The target is a UDP-glycosyltransferase 87A2-like protein from rosids, and the stretch used here may be one domain of it.

Target sequence: MDTIMAVGQRPTKLFHVVAVPYPGRGHVNPIMNFCKLLASKRDDLIITFVVTEEWLGFLGCDPKPNTIRFRTIPNVVPSELIRGADFAGFYEAVMTKMEAPFEKLLNEIAPPATTVIADTELPWAVTVGNRRNIPVASVWTMSASIFLHGYIRHFVGMLIYFIFL
Starting binder, the first parent sequence: MYILQLKFYKPKDDNEILLIIAEIVFELELDDFKDAGDDEGVEEVKEEREEFYKDFNGDSDVVVIEADVEIDDDDE

Predicted complex (target, then binder):
Amino acid sequence: MDTIMAVGQRPTKLFHVVAVPYPGRGHVNPIMNFCKLLASKRDDLIITFVVTEEWLGFLGCDPKPNTIRFRTIPNVVPSELIRGADFAGFYEAVMTKMEAPFEKLLNEIAPPATTVIADTELPWAVTVGNRRNIPVASVWTMSASIFLHGYIRHFVGMLIYFIFL
Amino acid sequence: MYILQLKFYKPKDDNEILLIIAEIVFELELDDFKDAGDDEGVEEVKEEREEFYKDFNGDSDVVVIEADVEIDDDDE
């Protein structure tokens, strides 16, 4: 209890949240909207949302407040527009080519990142945070109707076993 | 409505931002249940919050929050 009260008693400190979604439809928007909700609840959060250069171009939203910044990493993964032609190659590029540019961006960001919010599909973001001694929040979202019907158990049996143990 | 699961990977020190994030998530979930008049849901969030603090203040390097939070996104 006192820890939460202590956090609320440090009004002059700013926290820099750096968020990085998996660069695909169904991941970018939910995590961006989660970031918007965080910003709506606190005035002391600086939020940087990190996407590929291509995804910044796809985002048509006009950010209204200065509480969310956008930054990019180079287009080191194939285009989202052709992902269906080689899904495995796209996934391989996400898993092997985004870590280094992301960590380079963390070195350049000011003020320094206080935490990373990362899509659960990006395990390398946890690795980066651990290496830099930065807290990481790994975020997973799922439609409640799919979860409640138990379809996840049917289609991902080993994952369901792991989740519910 | 979306199920939001967070895994917090906390260093030994300087992890107060994770508590800020956790409290925001709990507040969002409480507000949704209160707006729906779901008293059982409110009590479940309070119990989840107690368990979170027990785990967070313990020796675990990884702490999980599972929350039913509405995220406004029509394309999901």

Everything below, structures and binding outcomes alike, is computed; none of it has been measured.

The first design carries two substitutions, Y2S and I17F. In the parent sequence, Y2 is on the binder's first strand and packs against the target's M142 and S143. I17 is on the first helix, against the target's F15, V17, T114 and T115. One would expect the Y2S, I17F variant to bind the target about as tightly as the parent, which therefore stays in place. S2 makes only slight contact with M142 and S143, while F17 keeps F15, V17 and T115 and adds L45. Perhaps the larger aromatic ring offsets what the small serine gives up, though the pair cannot be separated.

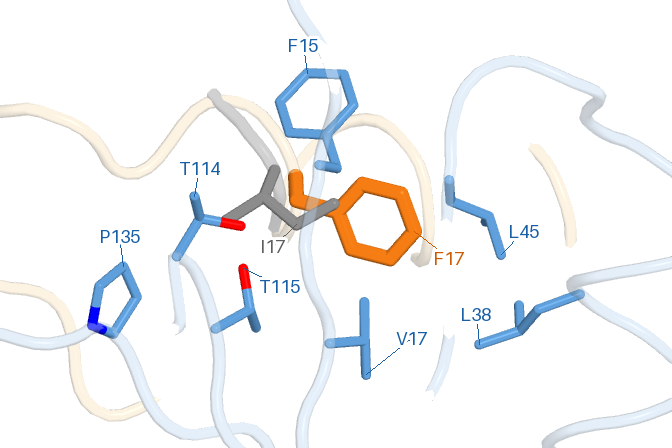
Close-up of I17F, with the old side chain in gray, the new one in orange and target residues including F15, V17, L45 and T115 in blue. Dashes in these pictures mark polar contacts in a single prediction; the discussion ignores those that don't recur across predictions.

The next design makes I20L and I24L, both on the helix. I20 packs on the target's F15 and R42, and I24 on its L38, K41 and R42. Binding-wise, this variant is predicted to be impaired, so the parent sequence is kept. L20 now meets L38 and R42 but no longer F15; L24 reaches F34, L37, L38 and K41. Leucine and isoleucine are equally greasy and differ in shape, so the likely issue is fit rather than polarity. The contact list, with both gains and losses, does not settle it.

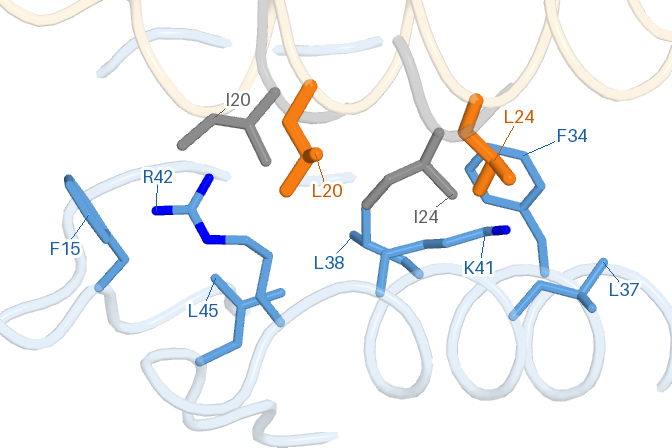
Close-up of I20L and I24L, with the target's F15, L38, K41 and R42 among the residues drawn.

Now two loop positions change together: P11A and I71L. P11 touches the target's N133 and P135, and I71 packs on its N33. Grafting P11A and I71L onto the parent is predicted to improve its grip on the target, and this design becomes the new parent sequence. A11 touches N133, I134 and P135, L71 adds F34 to N33, and the neighboring K12 and D13 both gain hydrogen bonds to N133, K12 through its backbone. The extra polar and nonpolar contacts plausibly help, but neither substitution can claim the credit alone.

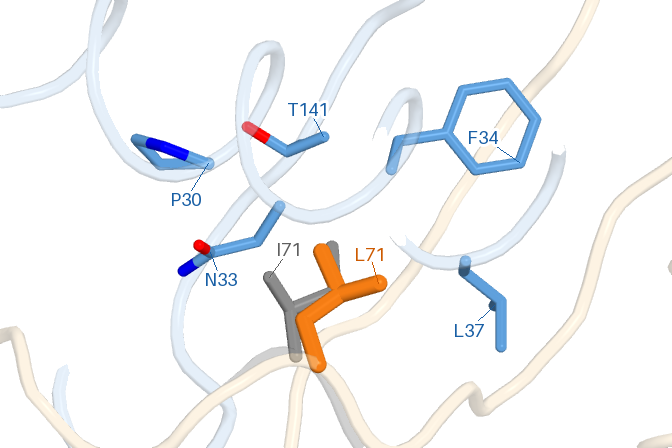
Close-up of I71L, with the target's N33 and F34 among the residues drawn.

E16L and E70W come next. E16, on the helix, forms a salt bridge with the target's K13 and packs on F15; E70, in a loop, only brushes the target's L37. Binding to the target is what is examined for this variant, and the predicted result is near parity with the parent, which is retained. L16 still packs on F15 but cannot pair with K13's charge, and W70 finds no lasting contact. One reading is that the salt bridge contributes little overall, although a second change is present.

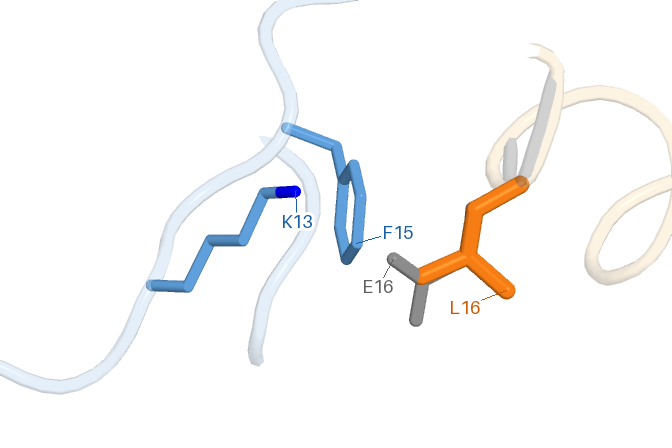
Close-up of E16L beside the target's K13 and F15.

The following design has L4I and K7Q, both on the first strand. L4 packs on the target's F34, while K7 pairs with the target's S138 through a backbone hydrogen bond. The variant is predicted to keep its affinity, more or less, and the parent sequence does not change. I4 still packs on F34, and Q7 keeps the backbone bond. That is reasonable: one greasy side chain replaces another, and the bond at position 7 does not depend on the side chain.

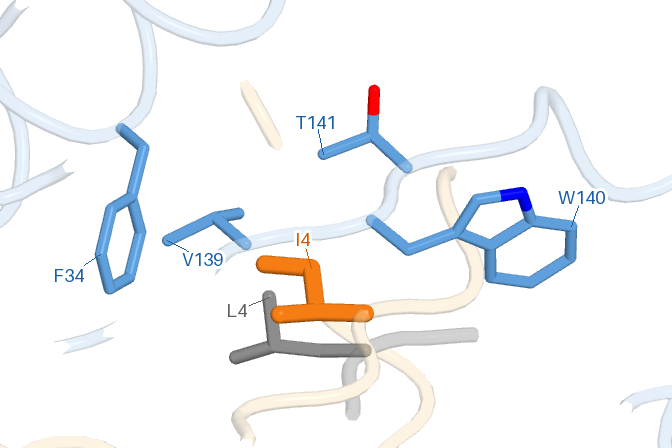
Close-up of L4I, with the target's F34, V139, W140 and T141.

L6P and L71V are tried together. L6, mid-strand, packs on the target's F34 and V139; L71 packs on N33 and F34. One would expect this variant to bind the target far more weakly than the parent, which stays. The model gives no reliable placement for either new residue, so there are no new contacts to compare. Proline lacks the backbone N–H that strands use for pairing, which makes L6P a plausible culprit, but L71V was not tested separately.

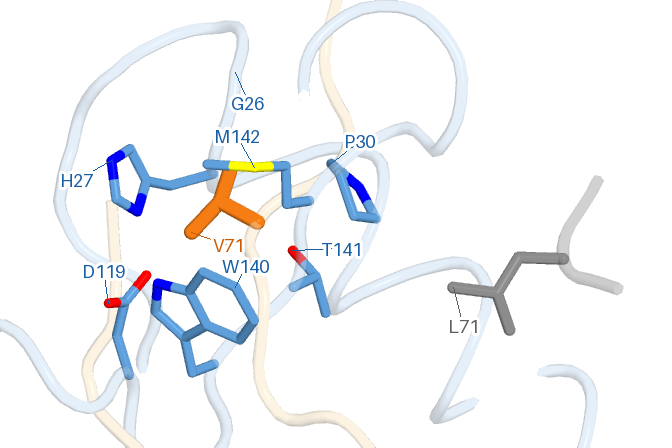
Close-up of L71V, with the variant laid onto the earlier design's pose and target residues including P30, W140 and T141 drawn.

Two acidic loop residues are replaced next, D13E and D72W. D13 hydrogen-bonds to the target's N133, and D72 packs on N33. Binding-wise, the variant is predicted to be essentially unchanged, so the parent is kept. E13 has no lasting contact, and W72 merely grazes N33. Since both contacts fade at little predicted cost, they may be worth little here.

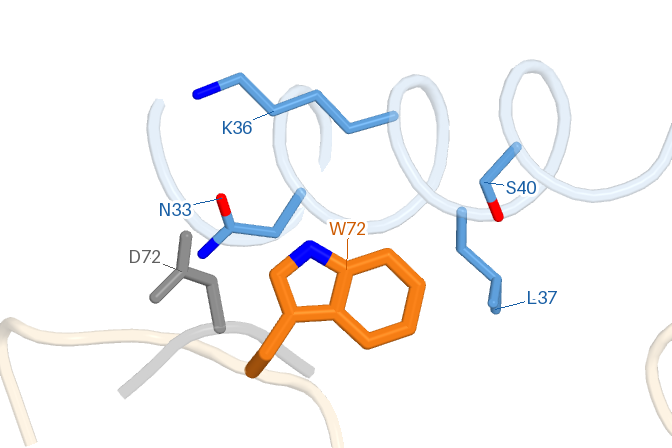
Close-up of D72W, with the target's N33, K36, L37 and S40.

The next substitutions are Y9V, at the end of the strand, and E16R, on the helix. Y9 packs on the target's V126, V136 and S138 and makes a backbone hydrogen bond with V136; E16 has its salt bridge with K13 and its contact with F15. Grafting Y9V and E16R onto the parent is predicted to leave its grip about the same, and the parent stays. V9 keeps V126 and the backbone bond but loses the rest. R16 only skims F15, and the binder's D14 loses its own salt bridge with K13. Arginine and K13 are both positive, so they should repel, yet the predicted penalty is small.

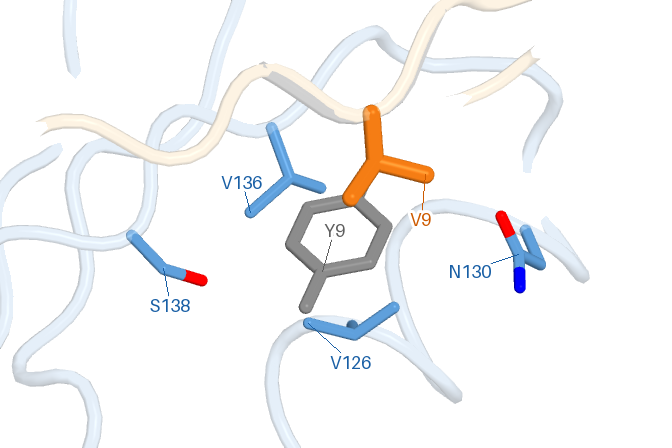
Close-up of Y9V, with the target's V126, N130, V136 and S138.

F8D and E76M follow. F8, on the strand, packs on the target's A137; E76, near the chain's end, has no lasting contact. Binding to the target is again what is examined, and the predicted result is a large loss relative to the parent, which remains. The whole pose shifts: D8 hydrogen-bonds to and packs on N130, M76 grazes R25 and N29, and M1 loses its backbone bond with A144. A charged side chain is a poor replacement for a greasy ring against alanine, so F8D is the likelier cause, though E76M came with it.

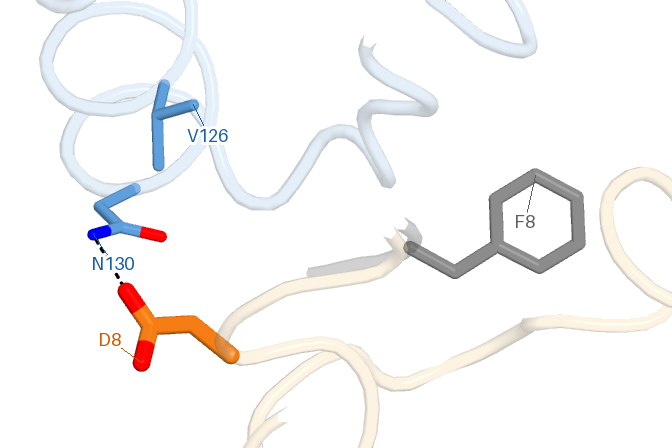
Close-up of F8D, with the old binder laid onto the new pose and the target's V126 and N130 drawn.

At the start of the strand, M1Y and Y2W are combined. M1 packs on the target's A144 and shares a backbone hydrogen bond with it; Y2 packs on P30, M142 and S143. The variant is predicted to hold its affinity at about the parent's level, so nothing is carried forward. Y1 preserves both interactions with A144, and W2 keeps Y2's contacts while adding T141. One aromatic residue replacing another at position 2 may simply be too similar to matter.

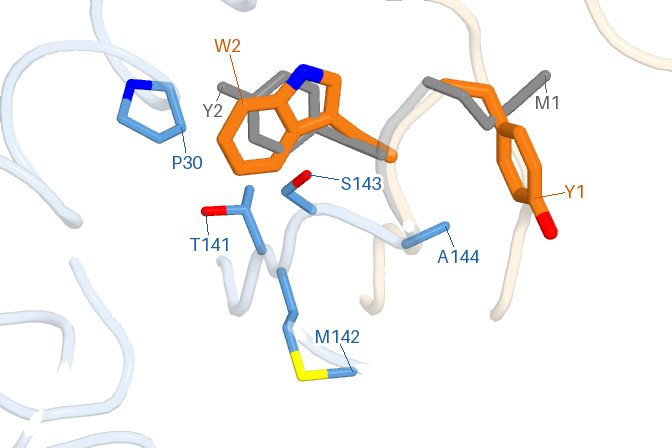
Close-up of M1Y and Y2W, with the target's P30, T141, M142, S143 and A144.

K12F and E16D come next. K12, in the loop, packs on the target's N133 and hydrogen-bonds to it through its backbone; E16 again bridges to K13 and packs on F15. One would expect this variant to bind about as tightly as the parent, which is kept. F12 retains both contacts with N133, as a backbone bond allows. D16 keeps the negative charge but only grazes K13 and F15, probably because its side chain is shorter.

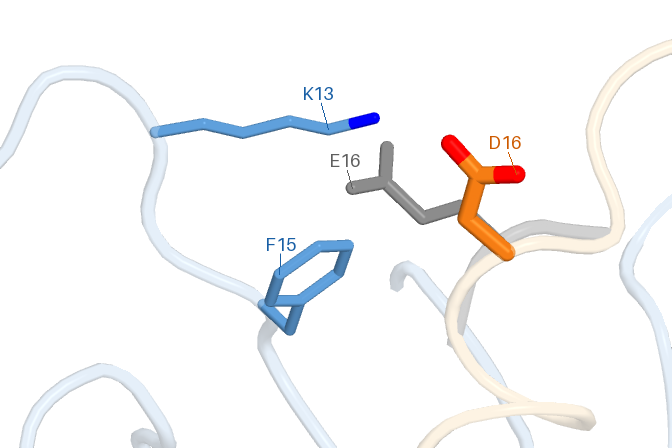
Close-up of E16D beside the target's K13 and F15.

Position 6 returns with L6Y, joined by E76Q. L6 packs on the target's F34 and V139, and E76 has no lasting contact. Binding-wise, the variant is predicted to be roughly unchanged, and the parent sequence stands. Y6 still packs on F34 and V139, while Q76 remains idle. M1 loses its contacts with A144, though Y2 gains one there. Tyrosine's ring can supply nonpolar contact much as leucine does, which may explain the balance.

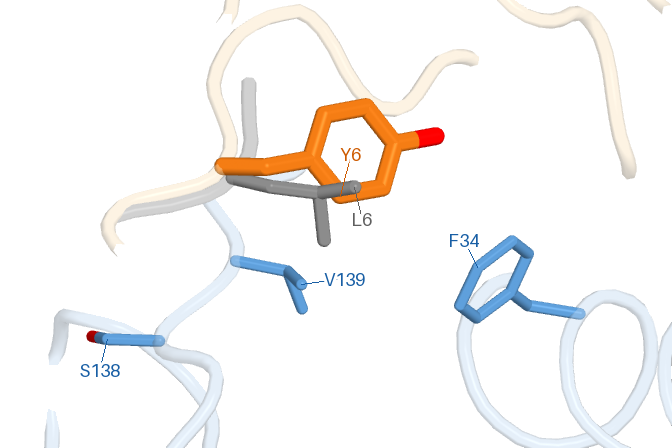
Close-up of L6Y, with the target's F34, S138 and V139.

Next, I3Y and L6I change two strand positions. I3 packs on the target's F147 and shares a backbone hydrogen bond with M142; L6 packs on F34 and V139. Grafting I3Y and L6I onto the parent is predicted to improve its grip on the target, and this becomes the new parent sequence. Y3 keeps the backbone bond and trades F147 for W140, while I6 keeps its two contacts and adds A137. Aromatic contact with W140 and the added nonpolar contact are both plausible contributors; the pair does not show which matters more.

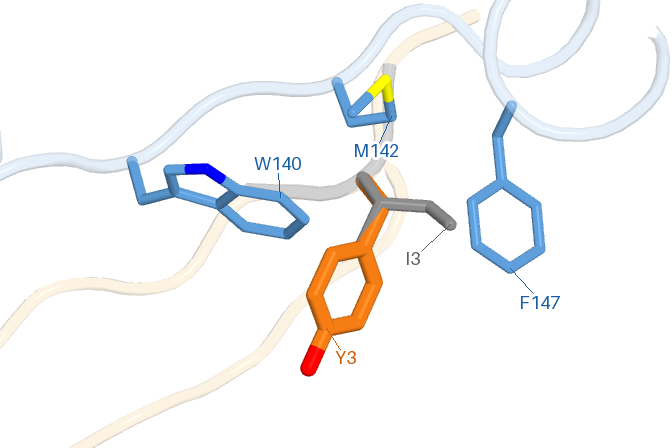
Close-up of I3Y, with the target's W140, M142 and F147.

On the helix, E16S and I17S are made together. E16 bridges to the target's K13 and packs on F15; I17 packs on F15, V17, T114 and T115. Binding to the target is examined once more, and the predicted result is near parity with the parent, which stays. S16 only grazes K13 and F15, while S17 packs on F15 and T115 and hydrogen-bonds to T115. That new polar contact may partly compensate for the lost greasy surface.

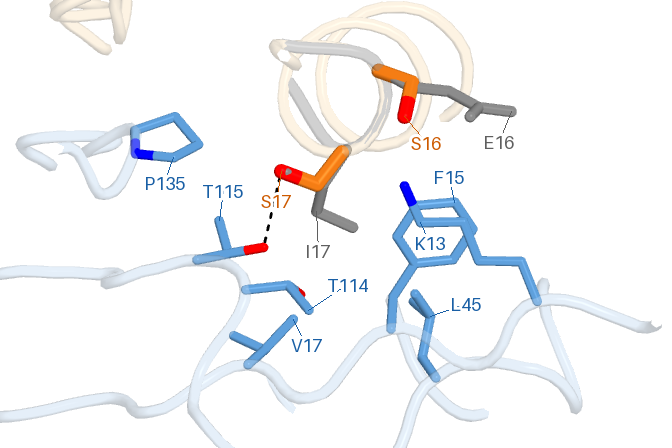
Close-up of E16S and I17S, with target residues including K13, F15, V17 and T115.

The design that follows has L4Y and N15I. L4, on the strand, packs on the target's F34 and T141; N15, in a loop, only brushes P135. The variant is predicted to lose a great deal of affinity, so the parent is retained. Y4 holds F34 and T141 and even adds V139, I15 still only brushes P135, and D13 loses its hydrogen bond to N133. These contacts do not account for so large a drop. Tyrosine is bulkier and more polar than leucine, which may suit this position poorly, but N15I could also contribute.

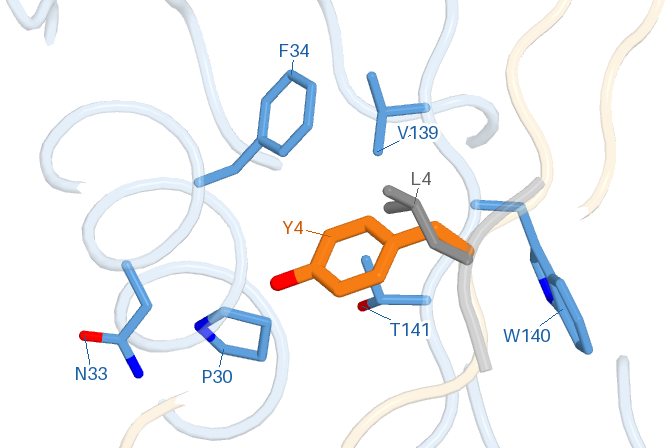
Close-up of L4Y, with target residues including F34, V139, W140 and T141.

The best design is therefore the parent sequence carrying P11A, I71L, I3Y and L6I, predicted to bind far better than the starting binder.

Final binder: MYYLQIKFYKAKDDNEILLIIAEIVFELELDDFKDAGDDEGVEEVKEEREEFYKDFNGDSDVVVIEADVELDDDDE

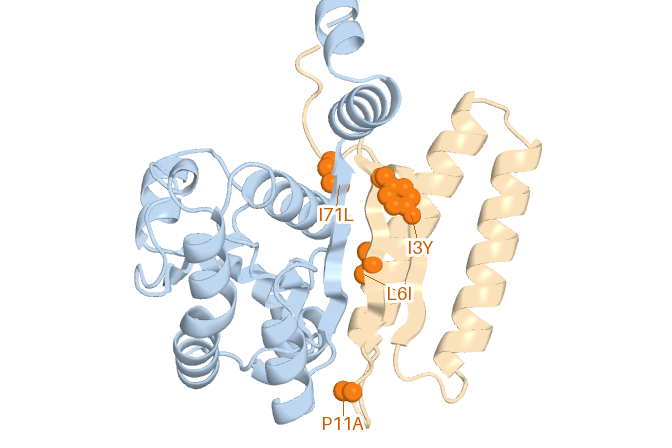
The whole final complex, with the target in pale blue, the binder in pale orange and the side chains that differ from the start shown as orange spheres.

What does this target want from a binder? The predictions favor a first strand that pairs, backbone to backbone, with the target's 136–144 stretch and presents nonpolar side chains to it. Position 4 accepts leucine or isoleucine near F34; tyrosine appears only in a design with a large predicted loss. Position 6 tolerates leucine, isoleucine or tyrosine against F34 and V139, with isoleucine part of a gain, while proline is best avoided. Position 8 should stay greasy against A137, and a negative charge there is a risk. Tyrosine at position 3, near W140, also belongs to a favored pair.

On the helix, isoleucines at 20 and 24 look preferable to a double switch to leucine. Position 17 is forgiving, and so is 16: leucine, arginine, aspartate and serine all come out near parity, so the salt bridge to K13 seems optional. In the loops, alanine at 11 and leucine at 71 are favored as a pair, near N133 and N33. Positions 2 and 72 tolerate quite different side chains. Because every design changed two residues at once, these remain leads to test one at a time.